User: The target is a cystatin domain-containing protein from Bacteroidota: METQELVVGGWTKYHTLTPEDQKVFNEAMQGLVGVNYKPQEVSTQLVNGTNYRFKCLASLPGGSQVVWEAIVEIYAPINGNPHIVSIHRI

The starting binder is a nanobody: QVQLVESGGGLVQAGGSLRLSCAASERTFRIIFMGWFRQAPGKEREFVAAIVLDIDPIDYADSVKGRFTISRDNNKNTISLQMNSLKPEDTAVYYCAADAFDLDDPEPSLSSHWGQGTQVTVSS

In silico complex, binder last:
């Protein structure tokens, strides 16, 4: 019988952001210059820290109204700052 | 580290043209966004033009549409800004900026990078 000491949790279902989810997103996105990401939903996975997958509406800063959907993946370590580890279009 | 190097600024008469270039120094990064911003004396930095590299949209500020054209070199991480029909109000420091992952980093993270800026002066 395999022990479970090394593997922690699956991903949650996508849900609306809590205030803590929004805070993590804002910290990780701070300082980006281009694409605007507006998070719609999030899924989380408990690891050594927390992995986040934010479903976002993405847009450009000009007047063109170009909009697409993207997943922004963020890792929030137990000690340290959240940071973006992946962005991909869906 | 990603370094952005701008060139092509200068002094030009109203109605003239300039072409700015911005080259990224490293090939081991994945650029998500690359574009041009400008800042005139006493004003806030404003968006000019951009390319999103995964999905090909190009965007321009309303004030430059029809006059400026952004393009990318297919063989390099280089963008250019062709500026035609220049007006005195286009006078500014023009900055190249990018959001990119450094793929040589053992834990890649998205970060923003700015060039040093290049002065464009349009005389009347």
């Amino acid at each position: 019988m395999e022990t479970q000491e090394l593997v922690v949790g699956g991903w949650t279902k996508y849900h609306t952001l809590t205030p803590e989810d929004q805070k993590v997103f804002n910290e990780a996105m701070q300082g980006l210059v281009g694409v605007n990401y507006k998070p719609q939903e999030v899924s989380t996975q408990l690891v050594n820290g927390t992995n986040y997958r934010f479903k976002c509406l993405a847009s450009l800063p000009g007047g063109s109204q170009v909009v697409w959907e993207a997943i922004v993946e963020i890792y929030a370590p137990i000690n340290g700052n959240p940071h973006i580890v992946s962005i991909h279009r869906i | 580290q990603v370094q952005l190097v701008e060139s092509g600024g200068g002094l030009v008469q109203a109605g003239g043209s300039l072409r700015l270039s911005c080259a990224a120094s490293e090939r081991t990064f994945r650029i998500i966004f690359m574009g041009w911003f400008r800042q005139a004396p006493g004003k806030e930095r404003e968006f000019v033009a951009a390319i999103v590299l995964d999905i090909d949209p190009i965007d321009y500020a309303d004030s430059v549409k029809g006059r400026f054209t952004i393009s990318r070199d297919n063989n390099k991480n280089t963008i250019s800004l062709q500026m035609n029909s220049l007006k005195p109000e286009d006078t500014a420091v023009y900055y190249c900026a990018a959001d990119a992952f450094d793929l040589d980093d053992p834990e890649p993270s998205l970060s923003s990078h700015w060039g040093q800026g290049t002065q464009v002066t349009v005389s009347s």

Where does it sit?

Expert: The structures and binding outcomes here all come from computation, not measurement. Numbering is sequential along each chain, with no antibody scheme. The nanobody's CDR3 lies against the target's G31–G34 loop and the strand around I84–I87, where binder R30 also hydrogen-bonds to the I87 backbone. CDR2 covers target L60, V66 and W68.

User: Binder F101 packs on target I84, V85 and S86, P108 grazes I84 and V85, and S112 hydrogen-bonds to the target's G31 backbone. Say whether F101L/P108W/S112H raises binding.

Expert: It doesn't; it sharply lowers predicted binding. No reliable pose emerges, so the new contacts are unknown and no single mutation can be blamed.

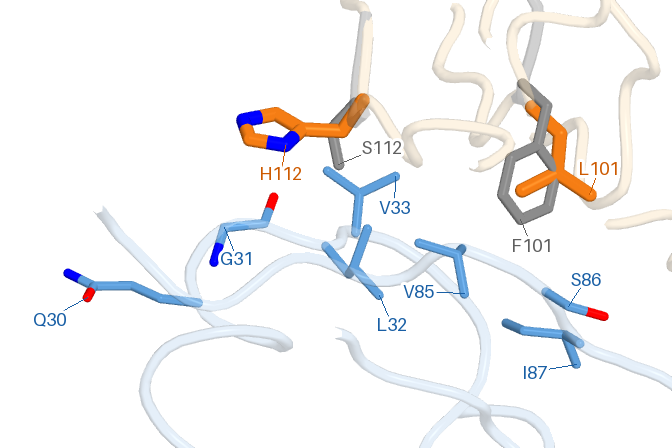
F101L and S112H overlaid on the earlier pose near target G31 and V85–I87, with old side chains gray, new ones orange and target residues blue. Each close-up shows one of several predicted models, with close polar atoms joined by dashes; some don't hold up in repeat predictions, and the text doesn't count them.

User: Binder F33 rests on target V33, G34, V35 and L60. Does F33Q/F101N/S112H gain or lose affinity?

Expert: It loses a great deal of predicted affinity and has no dependable pose. Replacing aromatic rings with polar amides plausibly costs hydrophobic packing, though S112H may contribute.

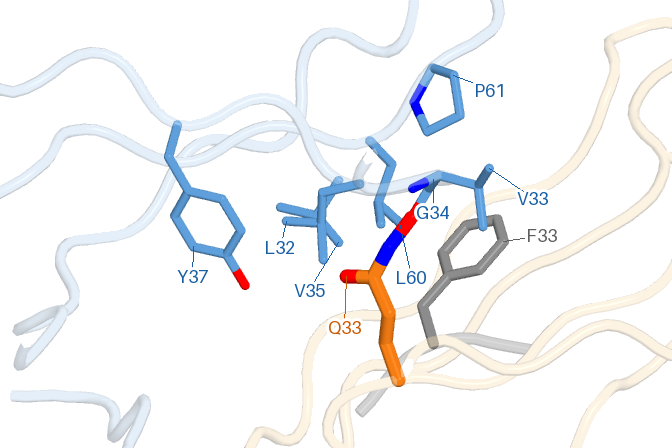
F33Q beside target V33, G34, V35 and L60.

User: Binder S111 only brushes target L32. Does binding survive F101W/S111G/S112R intact?

Expert: No, it weakens greatly in the prediction. W101 shifts onto target S86 and I87, G111 still brushes L32, and R112 keeps the G31 bond while packing on G31 and V33. Binder R30 loses its bond to target I87, and binder L110 its backbone bond to target I84, suggesting a disturbed fit along the strand.

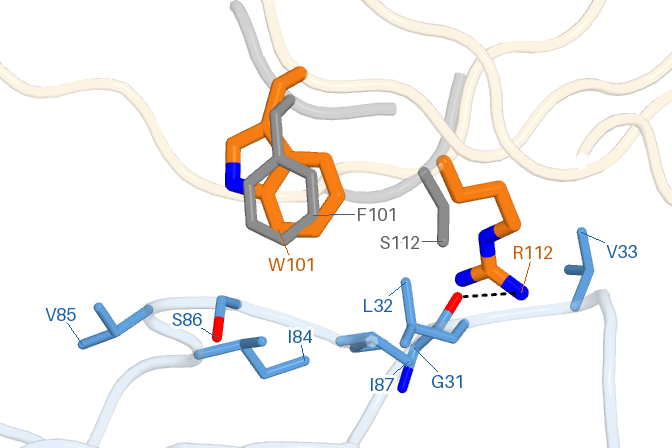
F101W and S112R with target G31–V33 and I84–I87.

User: Report the expected outcome of F101Y alone, at the ring lying on target I84–S86.

Expert: Likely severely impaired. Y101 hydrogen-bonds to the target's I87 backbone, but the ring's packing disappears, along with the R30 and L110 bonds. Even an added hydroxyl seems enough to unseat this part of the interface.

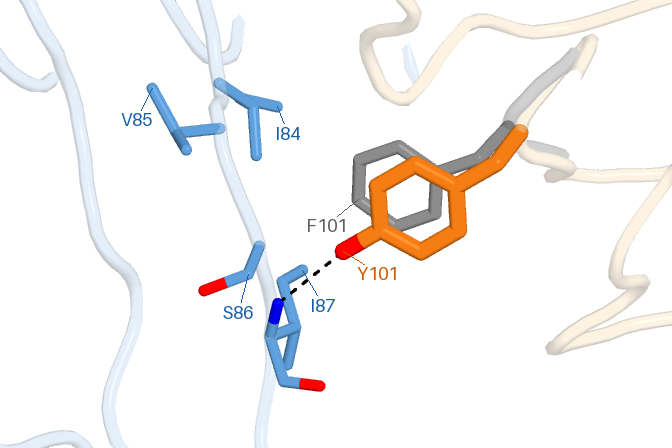
F101Y against target I84–I87.

User: Binder A98 hardly reaches target V33. Would A98P make the binder better?

Expert: Probably not; it looks far worse, and the mutant cannot be placed with confidence. Proline removes a backbone NH and restricts the chain, which may distort the base of CDR3.

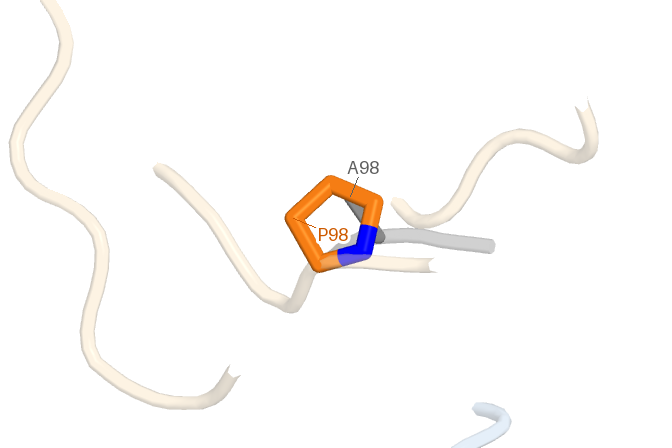
A98P, with no target residue close enough to draw.

User: Binder D59 packs on target L60, G62 and S64 and hydrogen-bonds to the latter two. Binder D99 packs on target L32 and bonds to the V33 and G34 backbone. Would F33Y/D59Q/D99I be preferred over the starting design?

Expert: No, the starting design is predicted to bind far better, and the mutant's pose is uncertain. Isoleucine's side chain cannot make D99's hydrogen bonds, which is one possible cause.

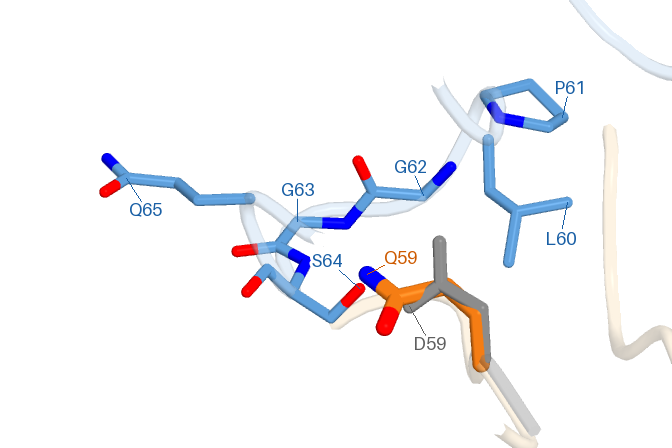
D59Q overlaid on the earlier pose beside target L60–Q65.

User: Binder A97 skims target V33, while L110 packs on target L32 and I84 and pairs with the I84 backbone. Say whether A97P/D99G/L110P raises binding.

Expert: It doesn't; predicted binding falls steeply, with no credible pose. Glycine lacks D99's carboxylate and proline cannot donate a backbone hydrogen bond, so CDR3 may lose its hold on both loop and strand.

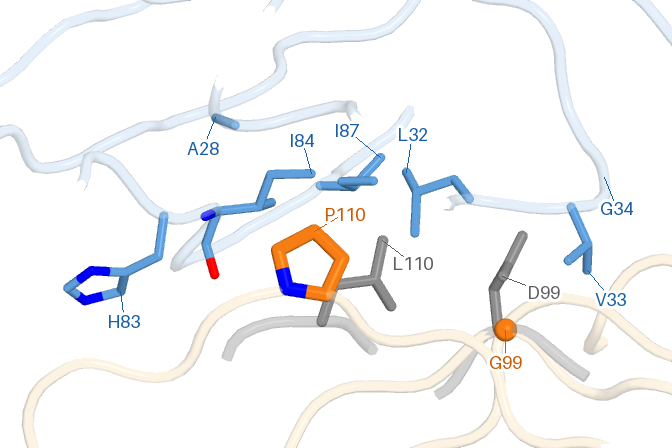
L110P and D99G overlaid on the earlier pose near target L32–G34 and I84.

User: Binder S109 touches target H83. Does S109R gain or lose affinity?

Expert: Neither, by prediction. R109 also packs on H83, so there appears to be room for a long side chain but little reward.

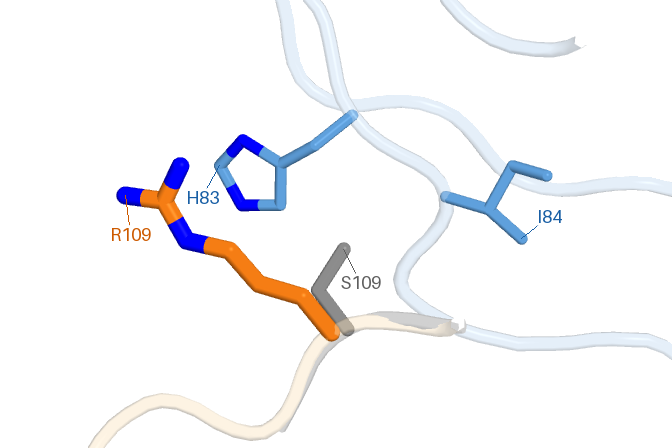
S109R beside target H83 and I84.

User: Binder P57 sits on target L60 and V66, near binder D59. Does binding survive F33W/P57D/D59M intact?

Expert: No, modelled binding weakens drastically and no trustworthy pose remains. A charge against hydrophobic residues, extra bulk at binder position 33 and the loss of D59's hydrogen bonds are all possible causes.

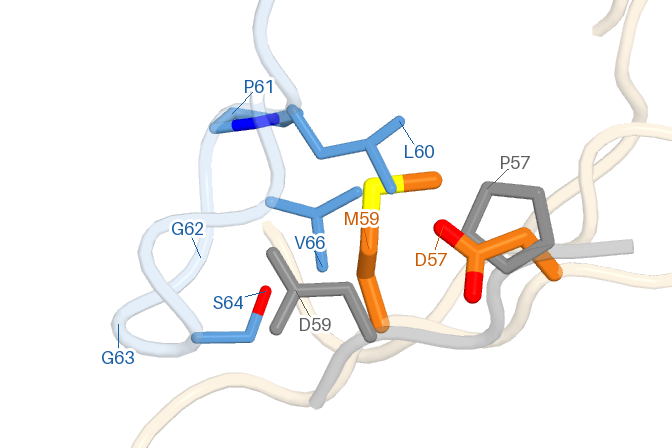
D59M and P57D overlaid on the earlier pose near target L60–V66.

User: Report the expected outcome of P108W alone, where the proline grazes target I84 and V85.

Expert: Likely impaired. W108 makes no closer contact. Binder S112 gains packing on target V33, but binder R30, P57 and S109 lose contacts with target I87, L60 and H83, respectively. The proline may matter for loop shape.

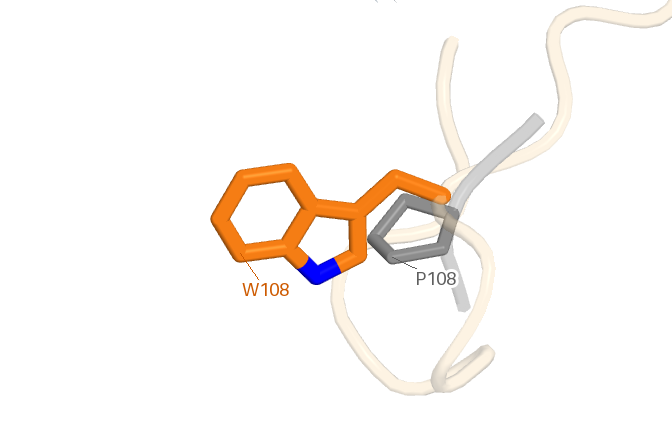
P108W, with no target residue near enough to show.

User: Would F33M/F101W/S109V, at residues facing the target's V33–V35, I84–S86 and H83, make the binder better?

Expert: Probably not; it looks worse. M33 keeps only target G34, W101 packs on V85 and S86, and V109 scarcely meets H83. The R30 and L110 bonds vanish again, as in the earlier mutants with a larger ring at 101, though that mutation isn't isolated here.

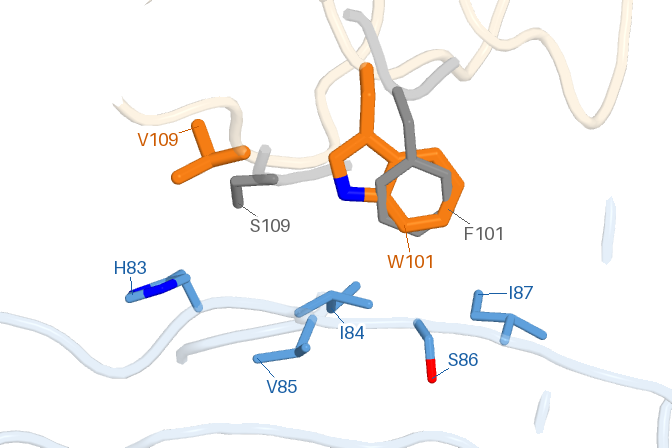
F101W and S109V along target H83–I87.

User: Would D59N, at the aspartate bonded to target G62 and S64, be preferred over the starting design?

Expert: Yes, it is predicted to bind better and becomes the best design so far. N59 adds packing on target P61 and V66 and bonds to the P61 and S64 backbone. Binder Y60 and K65 gain hydrogen bonds to target G63 and S64. A neutral residue probably suits this uncharged loop better, and an amide can donate to backbone carbonyls.

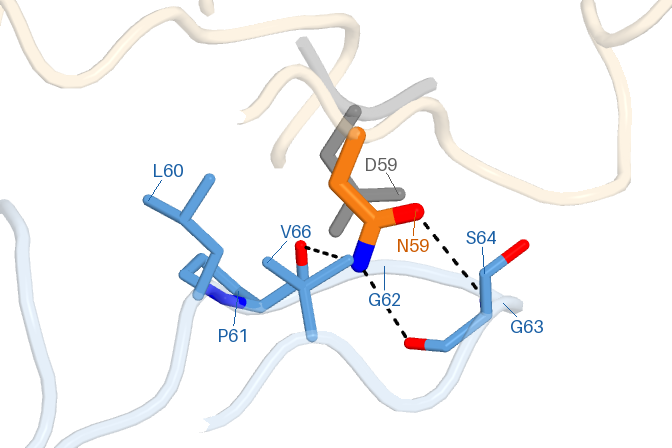
D59N against target L60–V66.

User: With D59N kept, say whether P57A, at the proline on target L60 and V66, raises binding.

Expert: It does in the prediction, making D59N/P57A the best design so far. A57 only skims L60, and N59 loses some packing. However, binder F37 gains target V33, binder V52 gains target V35, and binder F33 trades target L60 for P61. A smaller, less rigid residue may let the surfaces settle together differently.

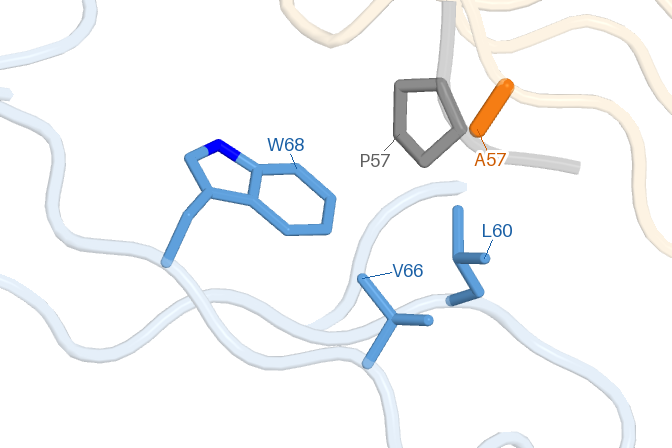
P57A near target L60, V66 and W68.

User: Binder F33 now packs on target V33, G34 and P61, D99 holds target L32–G34, and P108 grazes target V85. Does F33L/D99I/P108V gain or lose affinity?

Expert: It loses heavily in computed affinity, with no reliable pose. Removing the carboxylate at 99 is again a suspect, but the other mutations cloud the matter.

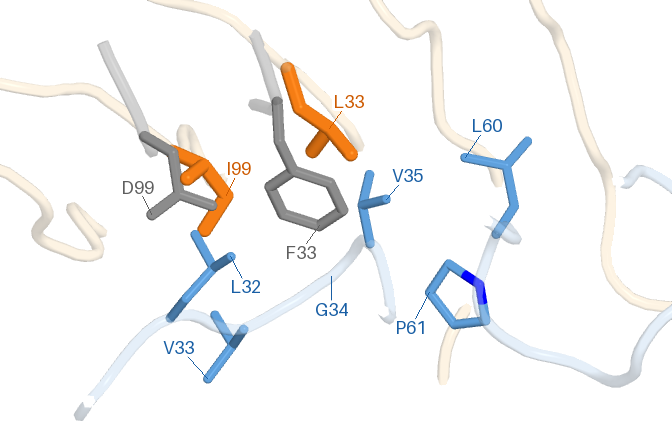
D99I and F33L near target L32–V35, L60 and P61.

User: Binder I32 lightly touches target Y37. Does binding survive I32L intact?

Expert: No, it is predicted to weaken. The leucine packs on target I87, a new contact that doesn't explain the decline.

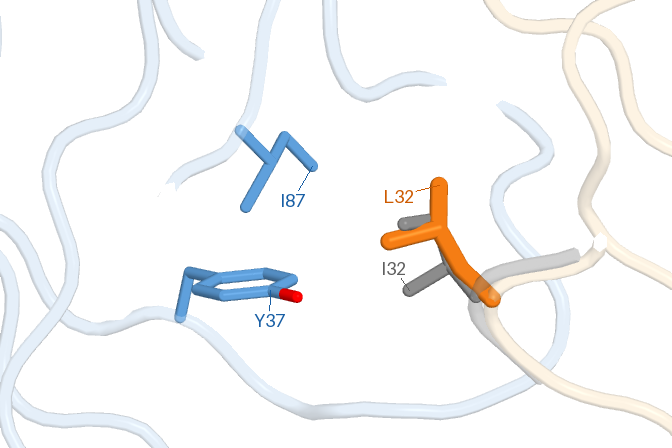
I32L with target Y37 and I87.

User: Report the expected outcome of S112R alone, at the serine bonded to target G31.

Expert: Likely impaired. R112 keeps that bond and spreads over target G31, L32 and V33, while binder D99 loses its packing on V33. The bulky, charged arginine may crowd its neighbor on this nonpolar loop.

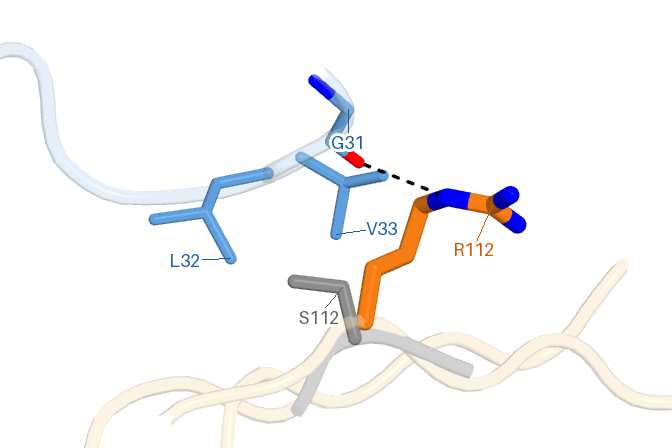
S112R beside target G31–V33.

User: Would P108R, at the proline grazing target V85, make the binder better?

Expert: Probably not; it looks worse. R108 barely reaches target I84 and V85. Despite some gains elsewhere, binder F37, A97 and D99 all lose packing on target V33. As with tryptophan, replacing the proline may alter how CDR3 sits.

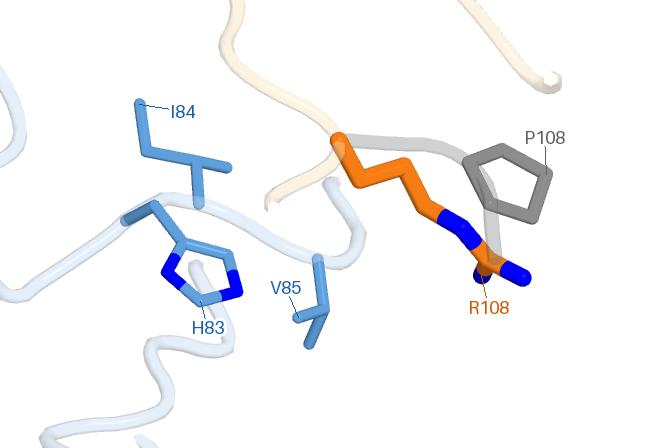
P108R near target H83–V85.

User: Binder N59 now packs on target L60 and bonds to the P61 backbone. D99 packs on target L32 and V33 and bonds to V33 and G34, and S112 bonds to target G31. Would N59P/D99E/S112Q be preferred over the best design so far?

Expert: Yes, it is predicted to bind better and takes over, retaining P57A. P59 gives up the hydrogen bond and packs on L60 and P61. E99 keeps the L32 packing and the bonds to V33 and G34, and Q112 keeps the G31 bond. Binder A57 packs on target L60, while binder F33 retains only target G34. Nonpolar packing with preserved backbone bonds may explain the gain, but no mutation can be credited alone.

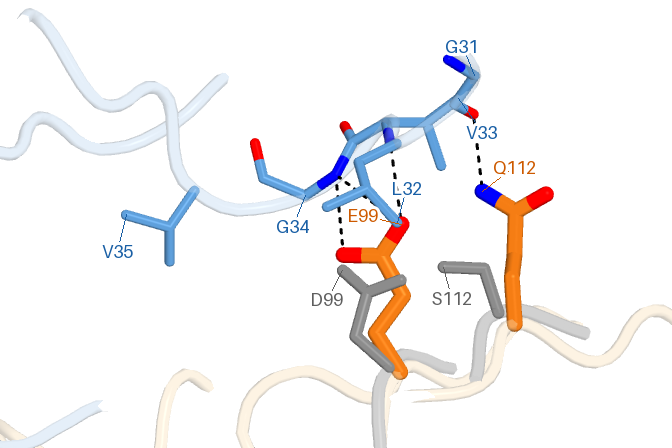
D99E and S112Q along target G31–V35.

User: Binder S109 now just brushes target H83 and I84. Say whether S109F raises binding.

Expert: It doesn't; predicted binding is about flat, so serine stays. F109 packs on H83, but as with arginine, that contact seems to add little.

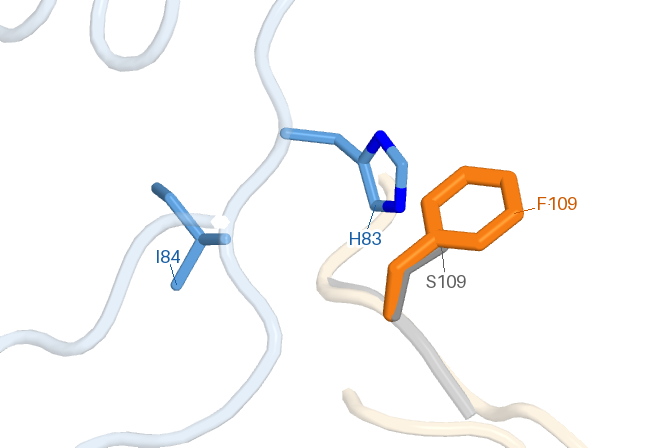
S109F beside target H83 and I84.

User: Which design is best overall?

Expert: The one carrying P57A/D59P/D99E/S112Q relative to the start: QVQLVESGGGLVQAGGSLRLSCAASERTFRIIFMGWFRQAPGKEREFVAAIVLDIDAIPYADSVKGRFTISRDNNKNTISLQMNSLKPEDTAVYYCAAEAFDLDDPEPSLSQHWGQGTQVTVSS

Its modelled interface is confident, and it is predicted to bind far better than the starting nanobody.

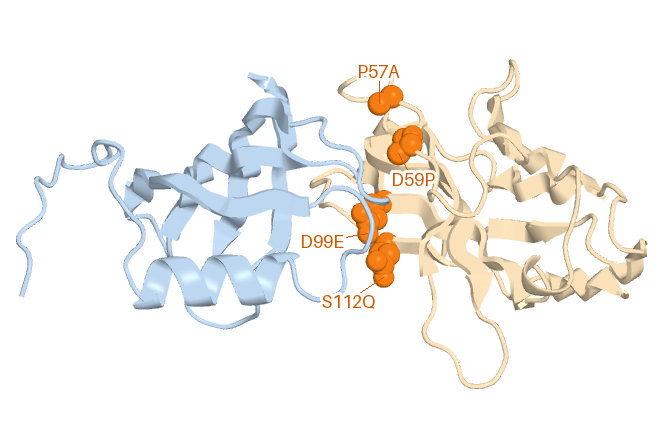
The final complex, with the target pale blue, the binder pale orange and side chains that differ from the start as orange spheres.

User: What does this target want from a binder?

Expert: The predictions favor hydrogen bonds to its backbone, surrounded by hydrophobic packing. Along the target's I84–I87 strand, they favor phenylalanine at binder 101, with R30 and L110 supplying hydrogen bonds. At the target's G31–G34 loop, they favor an acidic side chain at binder 99 and serine or glutamine at 112, with binder F37 and W114 on target V33.

Around target L60, P61 and W68, they favor binder F47, V52 and I55 as packing partners, a small alanine at 57, and asparagine or, in combination, proline at 59. Binder 109 tolerates arginine or phenylalanine without benefit.

They disfavor tyrosine at binder 101, proline at 98, leucine at 32, arginine at 112, and tryptophan or arginine in place of P108. Every mutant that replaces binder F33 or removes the acid at 99 also fares worse, although always alongside other mutations.